User: How does a binder grip a site made of loops, where prolines and a phenylalanine lie beside acidic side chains and exposed backbone? My target is a Rieske domain-containing protein, and my binder is a nanobody.

Target: MSKLVKVVAHTKDLTPGKATAVEVEGHRIAVFNVDGTFYAIDDTCPHAGGPLSEGQVKDCKVTCPWHEADFDLKTGDVLSPPAFEGVKSYRVVIEGNDVKVELKSE

Starting nanobody: EVQLVESGGRLVRTGGSLRLSCAASGSTISSYNAGWFRQAPGKEREVVALILVVKGQIWHADFVKGRFTISRDNAKNTVYLQMNSLKPEDTAVYYCAAILPSGRGPYWGQGTQVTVSS

Computed backbone of the complex, before any changes:
Amino acid sequence: MSKLVKVVAHTKDLTPGKATAVEVEGHRIAVFNVDGTFYAIDDTCPHAGGPLSEGQVKDCKVTCPWHEADFDLKTGDVLSPPAFEGVKSYRVVIEGNDVKVELKSE
Amino acid sequence: EVQLVESGGRLVRTGGSLRLSCAASGSTISSYNAGWFRQAPGKEREVVALILVVKGQIWHADFVKGRFTISRDNAKNTVYLQMNSLKPEDTAVYYCAAILPSGRGPYWGQGTQVTVSS
């Protein structure tokens, strides 16, 4: 009973191929619509802080726009240098027009 | 959890060579992304070289390309940094770091001092 679910986007605004970043509960989260499937990861690239929401997406991977480190959108895993740590991924729940993420309580 | 102990830092002359070692314990280092970082006095810590789990990808920062080489010996559970053609600007504390591919907040060693004299 300690899971927190918050709306981070609306499906009418976050259309296929689009991404956005939002601050919610102290987390800066990037949300991606990849062909109708939504993914959510931390927005801040762990290498130098680049915004992953502004990165290129291909094959369910995002490339940080600053130094081109790649991350798996499904898991948050780092896939290429110069990053060496991954980002947190969030479970996405769609309810009507709402795109929601599950946040874990501390 | 993995523990990391660096060794091999010392004083060397410009143009010299040195190999740093990062011995891992508590876990198998090949399951972690690993790297070498350095921090000079008054400067921020900077990444020097990485070896990633995915495809064993190796990366070196531009300021060390052609001079430094990261490697890993899985049988010894150890990551190395071979440092050639050393310059005074390479003077720093060198740190080994390791993290699982999806993790946040790496494990750090204590650091080993490298000093390059003219």

Model: It has to cover nonpolar surface while giving partners to any polar groups it takes out of water. All structures and outcomes here are computed, with no affinity measurements behind them. Numbering is sequential along each chain, not by an antibody scheme. Each mutant is made from, and compared with, the incumbent, the best design so far.

User: I need a binder at least as good as the incumbent. Does L52Y clear that bar?

Model: No, it is predicted to fall far short. In CDR2, L52 rests against target S80 and P81, whereas the mutant has no reliable placement. Tyrosine may be too bulky there.

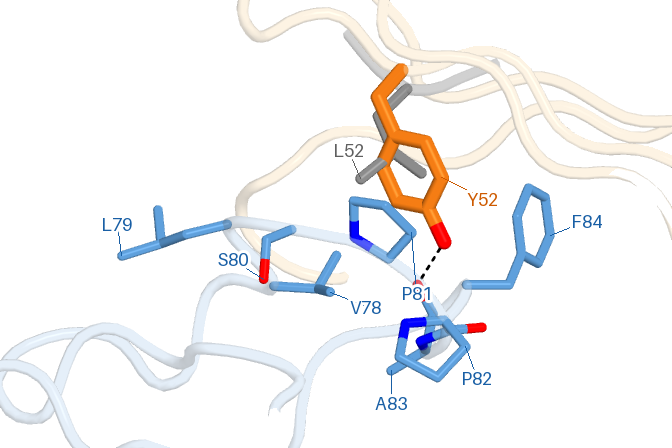
L52Y beside target V78 through F84, with the old side chain gray, the new one orange and target residues blue. These views use one predicted model apiece and draw its polar contacts as dashes; the description keeps to bonds found in a majority of the models.

User: How would S102D change the interaction?

Model: It would weaken predicted binding greatly. S102 in CDR3 grazes target D77. The mutant's pose is uncertain, but repulsion between neighboring carboxylates is a plausible cause.

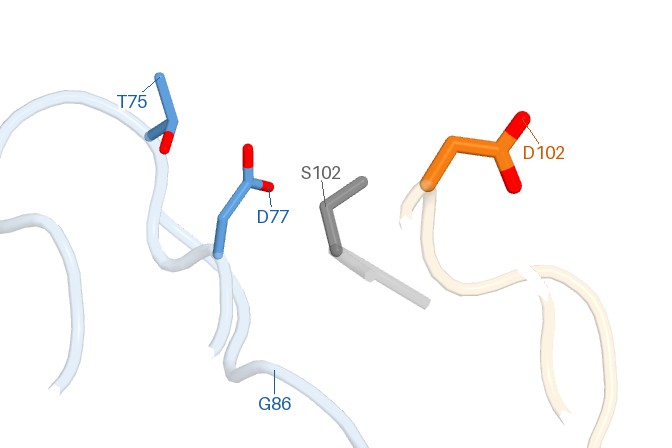
S102D with target T75, D77 and G86.

User: Is P101R likely to harm binding?

Model: Yes, it is predicted to be harmful. P101 in CDR3 lightly touches target D77, V78 and G86, and arginine leaves no convincing complex. Proline's rigid ring may help shape this loop.

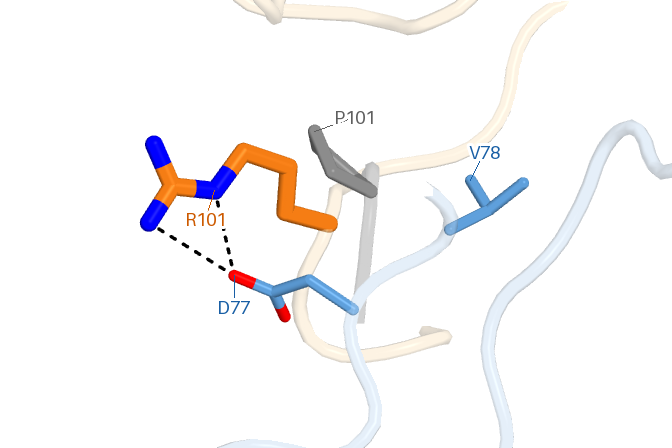
P101R with target D77 and V78.

User: Up, down, or flat: binding after W59F?

Model: Flat, as modelled. Either ring at this CDR2 position lies against target P81 and P82, suggesting that the smaller aromatic covers the prolines adequately. The incumbent keeps W59.

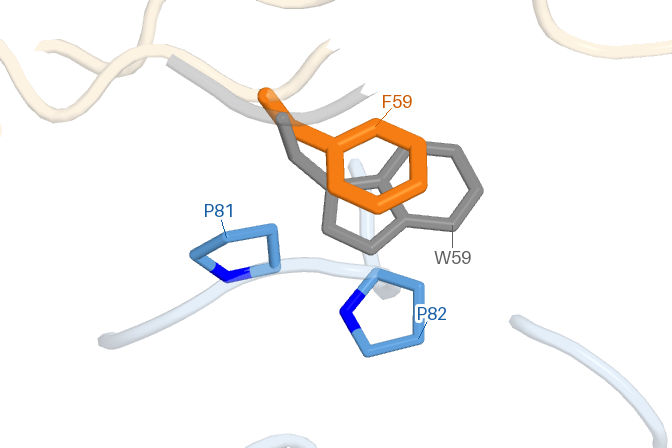
W59F with target P81 and P82.

User: Is R104G likely to gain or lose affinity?

Model: It is expected to lose a great deal. R104 in CDR3 only brushes target E85 and K88, and the mutant cannot be placed confidently. Such faint contacts hardly explain the loss, though glycine may loosen the loop.

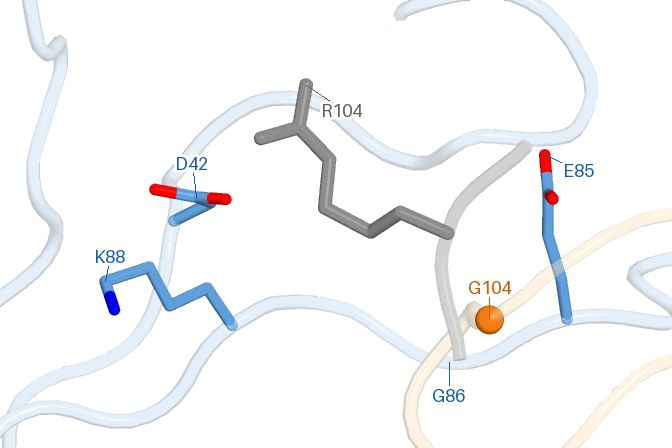
R104G with target D42, E85, G86 and K88.

User: Does G105H at least equal the incumbent?

Model: Yes, it roughly matches it in predicted binding. The backbone of G105 in CDR3 hydrogen-bonds to target E85, while histidine makes no lasting contact. That bond seems dispensable here, but with no gain, G105 stays.

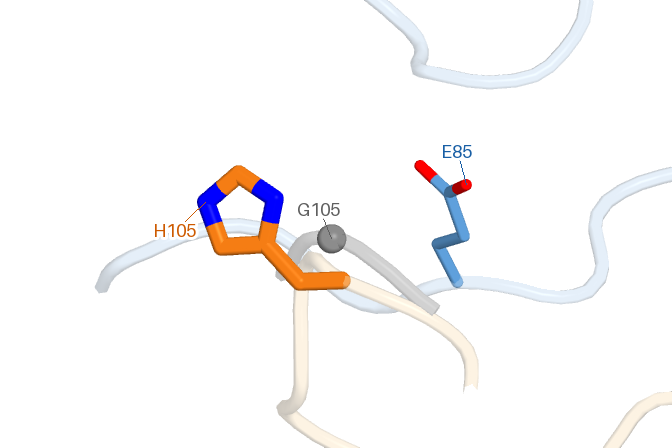
G105H with target E85.

User: What would S102R do to the interaction?

Model: It likely wouldn't change it, by the predictions. Where serine skims target D77, arginine forms a salt bridge with it and also leans on target T75. The cost of desolvating and ordering a long side chain may cancel the benefit. S102 stays.

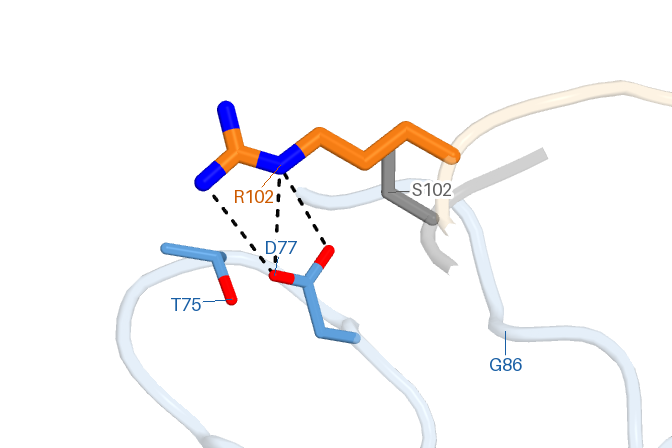
S102R with target T75, D77 and G86.

User: Is A34Y likely to be harmful?

Model: No, it is predicted to help, and this mutant becomes the incumbent. A34 in CDR1 has no persistent target contact, and tyrosine only grazes target F84. Meanwhile, binder P101 now settles against target D77. The benefit may be indirect, through loop positioning, since tyrosine's own contact explains little.

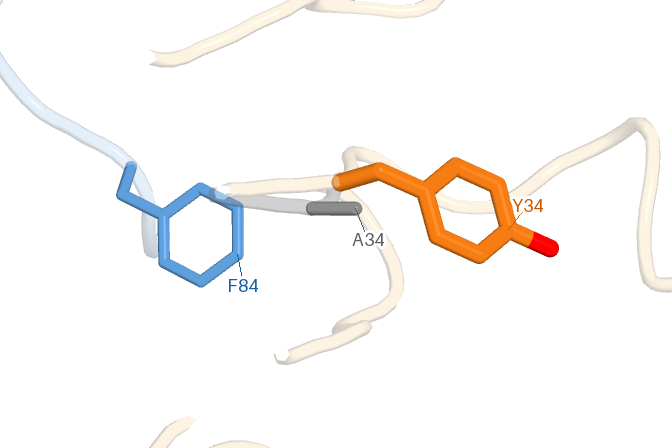
A34Y with target F84.

User: After N33T, is binding up, down, or flat?

Model: Sharply down, in the prediction. N33 in CDR1 lies against target F84 and hydrogen-bonds to its backbone. The mutant finds no dependable pose, perhaps because the shorter, branched threonine cannot reproduce that bond.

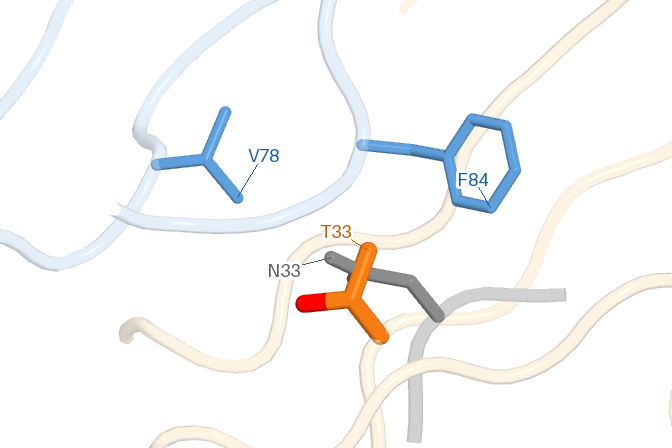
N33T with target V78 and F84.

User: Assess whether L52R gains or loses affinity.

Model: A large loss is expected. Leucine's fit against target S80 and P81 gives way to an uncertain complex. Since tyrosine also fares badly, this spot seems to prefer a compact nonpolar side chain.

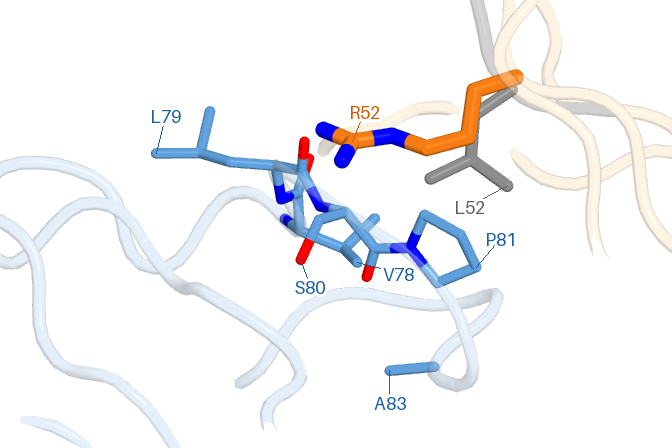
L52R laid onto the earlier design's pose, with target V78, L79, S80, P81 and A83.

User: Is I99K at least as good as the incumbent?

Model: No, its predicted binding falls short. Like isoleucine, lysine at this CDR3 position contacts target F84 and E85, and binder P106 even gains contact with that glutamate. However, binder P101 and G103 lose their backbone hydrogen bonds to target V78 and G86, and binder R104 loses a salt bridge to target D42. Lysine apparently preserves local packing while disturbing the rest of the loop.

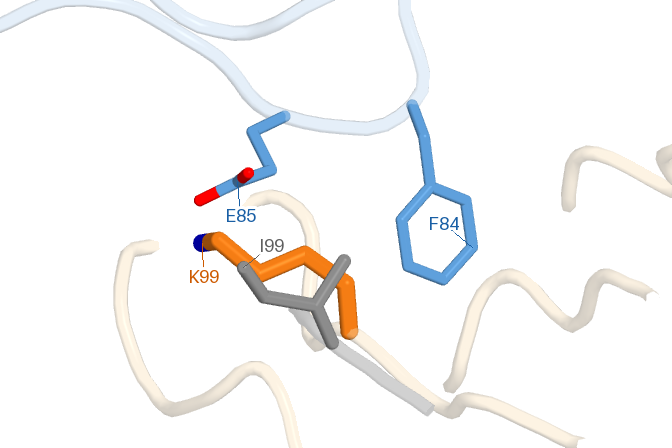
I99K with target F84 and E85.

User: How would P101R change the interaction now that Y34 is present?

Model: It would weaken modelled binding severely. In this incumbent, P101 rests on target D77 and makes backbone hydrogen bonds with target V78 and G86. Arginine again yields no trustworthy pose, consistent with proline holding the backbone ready for those bonds.

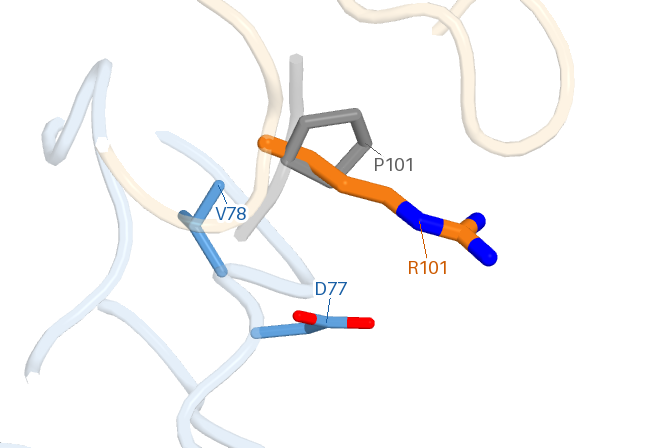
P101R in the Y34 background, with target D77 and V78.

User: Is L50F likely to hurt binding?

Model: No, it is predicted to be beneficial, and it joins A34Y in the incumbent. L50 in CDR2 contacts target P82 and F84, while phenylalanine spans target P81, P82, A83 and F84. Binder L52 also gains contact with target F84. The broader ring probably fills out this nonpolar patch.

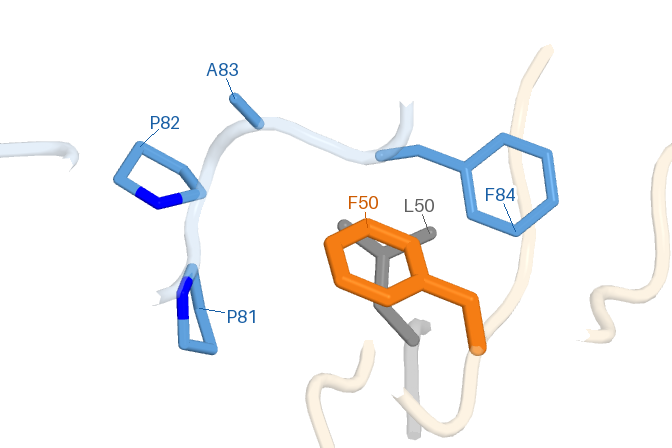
L50F with target P81, P82, A83 and F84.

User: Up, down, or flat with N33K?

Model: Far down, as computed. Asparagine's amide bonds to the backbone of target F84, whereas lysine gives no settled binding arrangement. Together with threonine's result, this suggests that both reach and hydrogen-bond geometry matter.

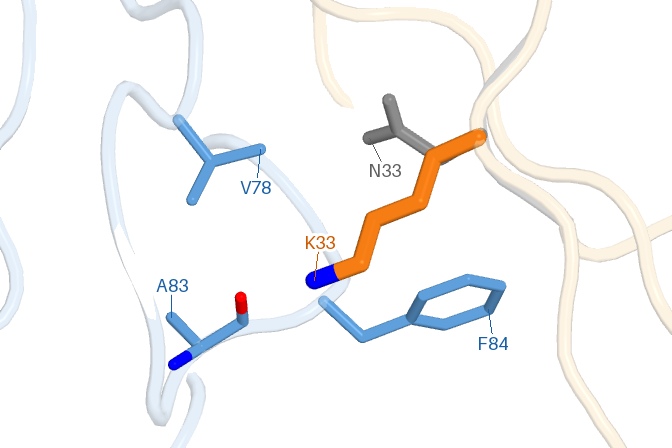
N33K laid onto the earlier design's pose, with target V78, A83 and F84.

User: Would R104Q gain or lose affinity?

Model: It is predicted to lose affinity. R104 now lies against target P46 and forms a salt bridge with target E85, while neutral glutamine holds no stable contact. Binder G103 and G105 also lose hydrogen bonds to target G86 and E85, and binder P106 comes off target F84. Arginine may therefore anchor this stretch of CDR3.

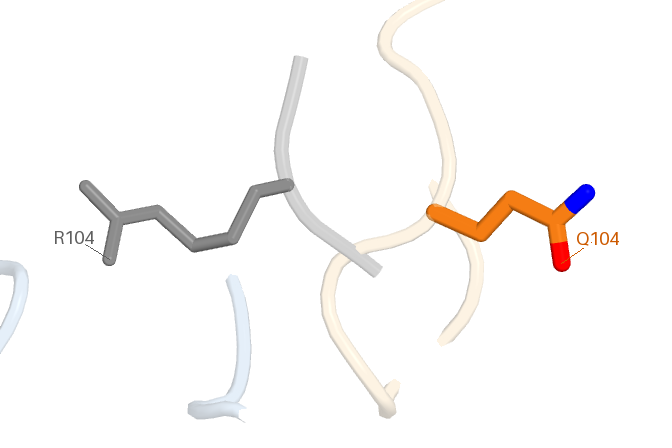
R104Q with the old binder laid onto the new pose and no target residue near enough to draw.

User: Does S102E clear the bar set by the incumbent?

Model: No, it is predicted to miss by a wide margin. S102 now touches target D77 and hydrogen-bonds to it through the binder backbone. Glutamate instead puts negative charge beside that aspartate. Binder N33 and A97 lose their packing against target F84, and binder G103 loses its bond to target G86. With both acids faring badly and arginine tolerated, charge is a likelier cause than size.

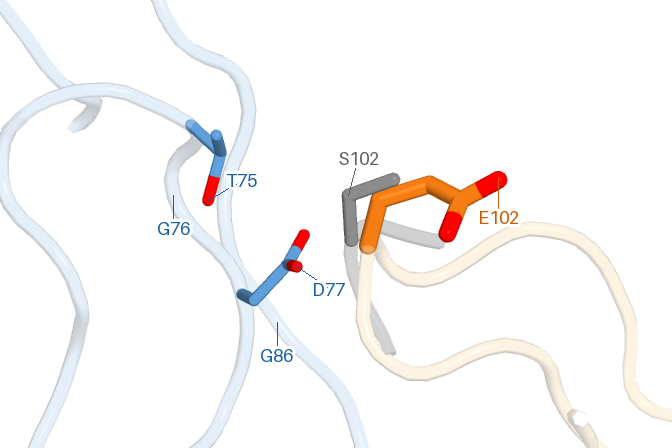
S102E with target T75, G76, D77 and G86.

User: Which design is best overall?

Model: The one carrying A34Y and L50F: EVQLVESGGRLVRTGGSLRLSCAASGSTISSYNYGWFRQAPGKEREVVAFILVVKGQIWHADFVKGRFTISRDNAKNTVYLQMNSLKPEDTAVYYCAAILPSGRGPYWGQGTQVTVSS

Its predicted binding is far better than the starting nanobody's, with moderate confidence in the modelled interface.

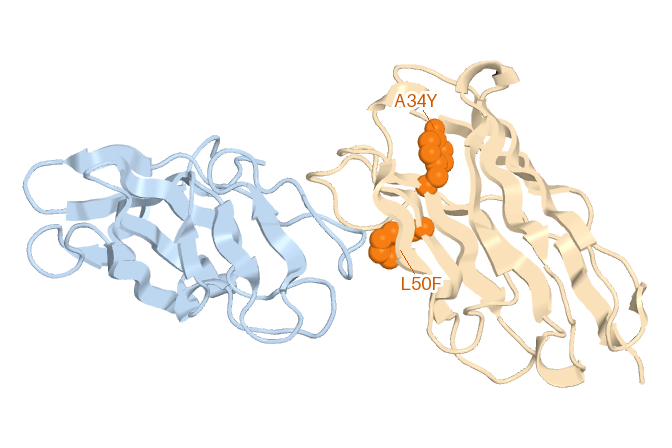
The final complex, with the target pale blue, the binder pale orange and the A34Y and L50F side chains as orange spheres.

User: What does this target want from a binder?

Model: The predictions favor nonpolar cover over target P81 through F84. Binder F37, F50, L52, A97, I99 and P106 surround the target's phenylalanine, while aromatics at binder positions 50 and 59 cover the prolines, with tryptophan or phenylalanine serving at 59. Tyrosine is favored over alanine at binder position 34, possibly as indirect support.

Around that patch, they favor precise polar contacts: binder N33 to the backbone of target F84, the backbone of binder P101 and G103 to target V78 and G86, and binder R104 to target E85. Serine or arginine suits binder position 102, beside target D77.

On the binder, they argue against acids at 102, tyrosine or arginine at 52, lysine at 99, threonine or lysine at 33, arginine at 101, and glycine or glutamine at 104.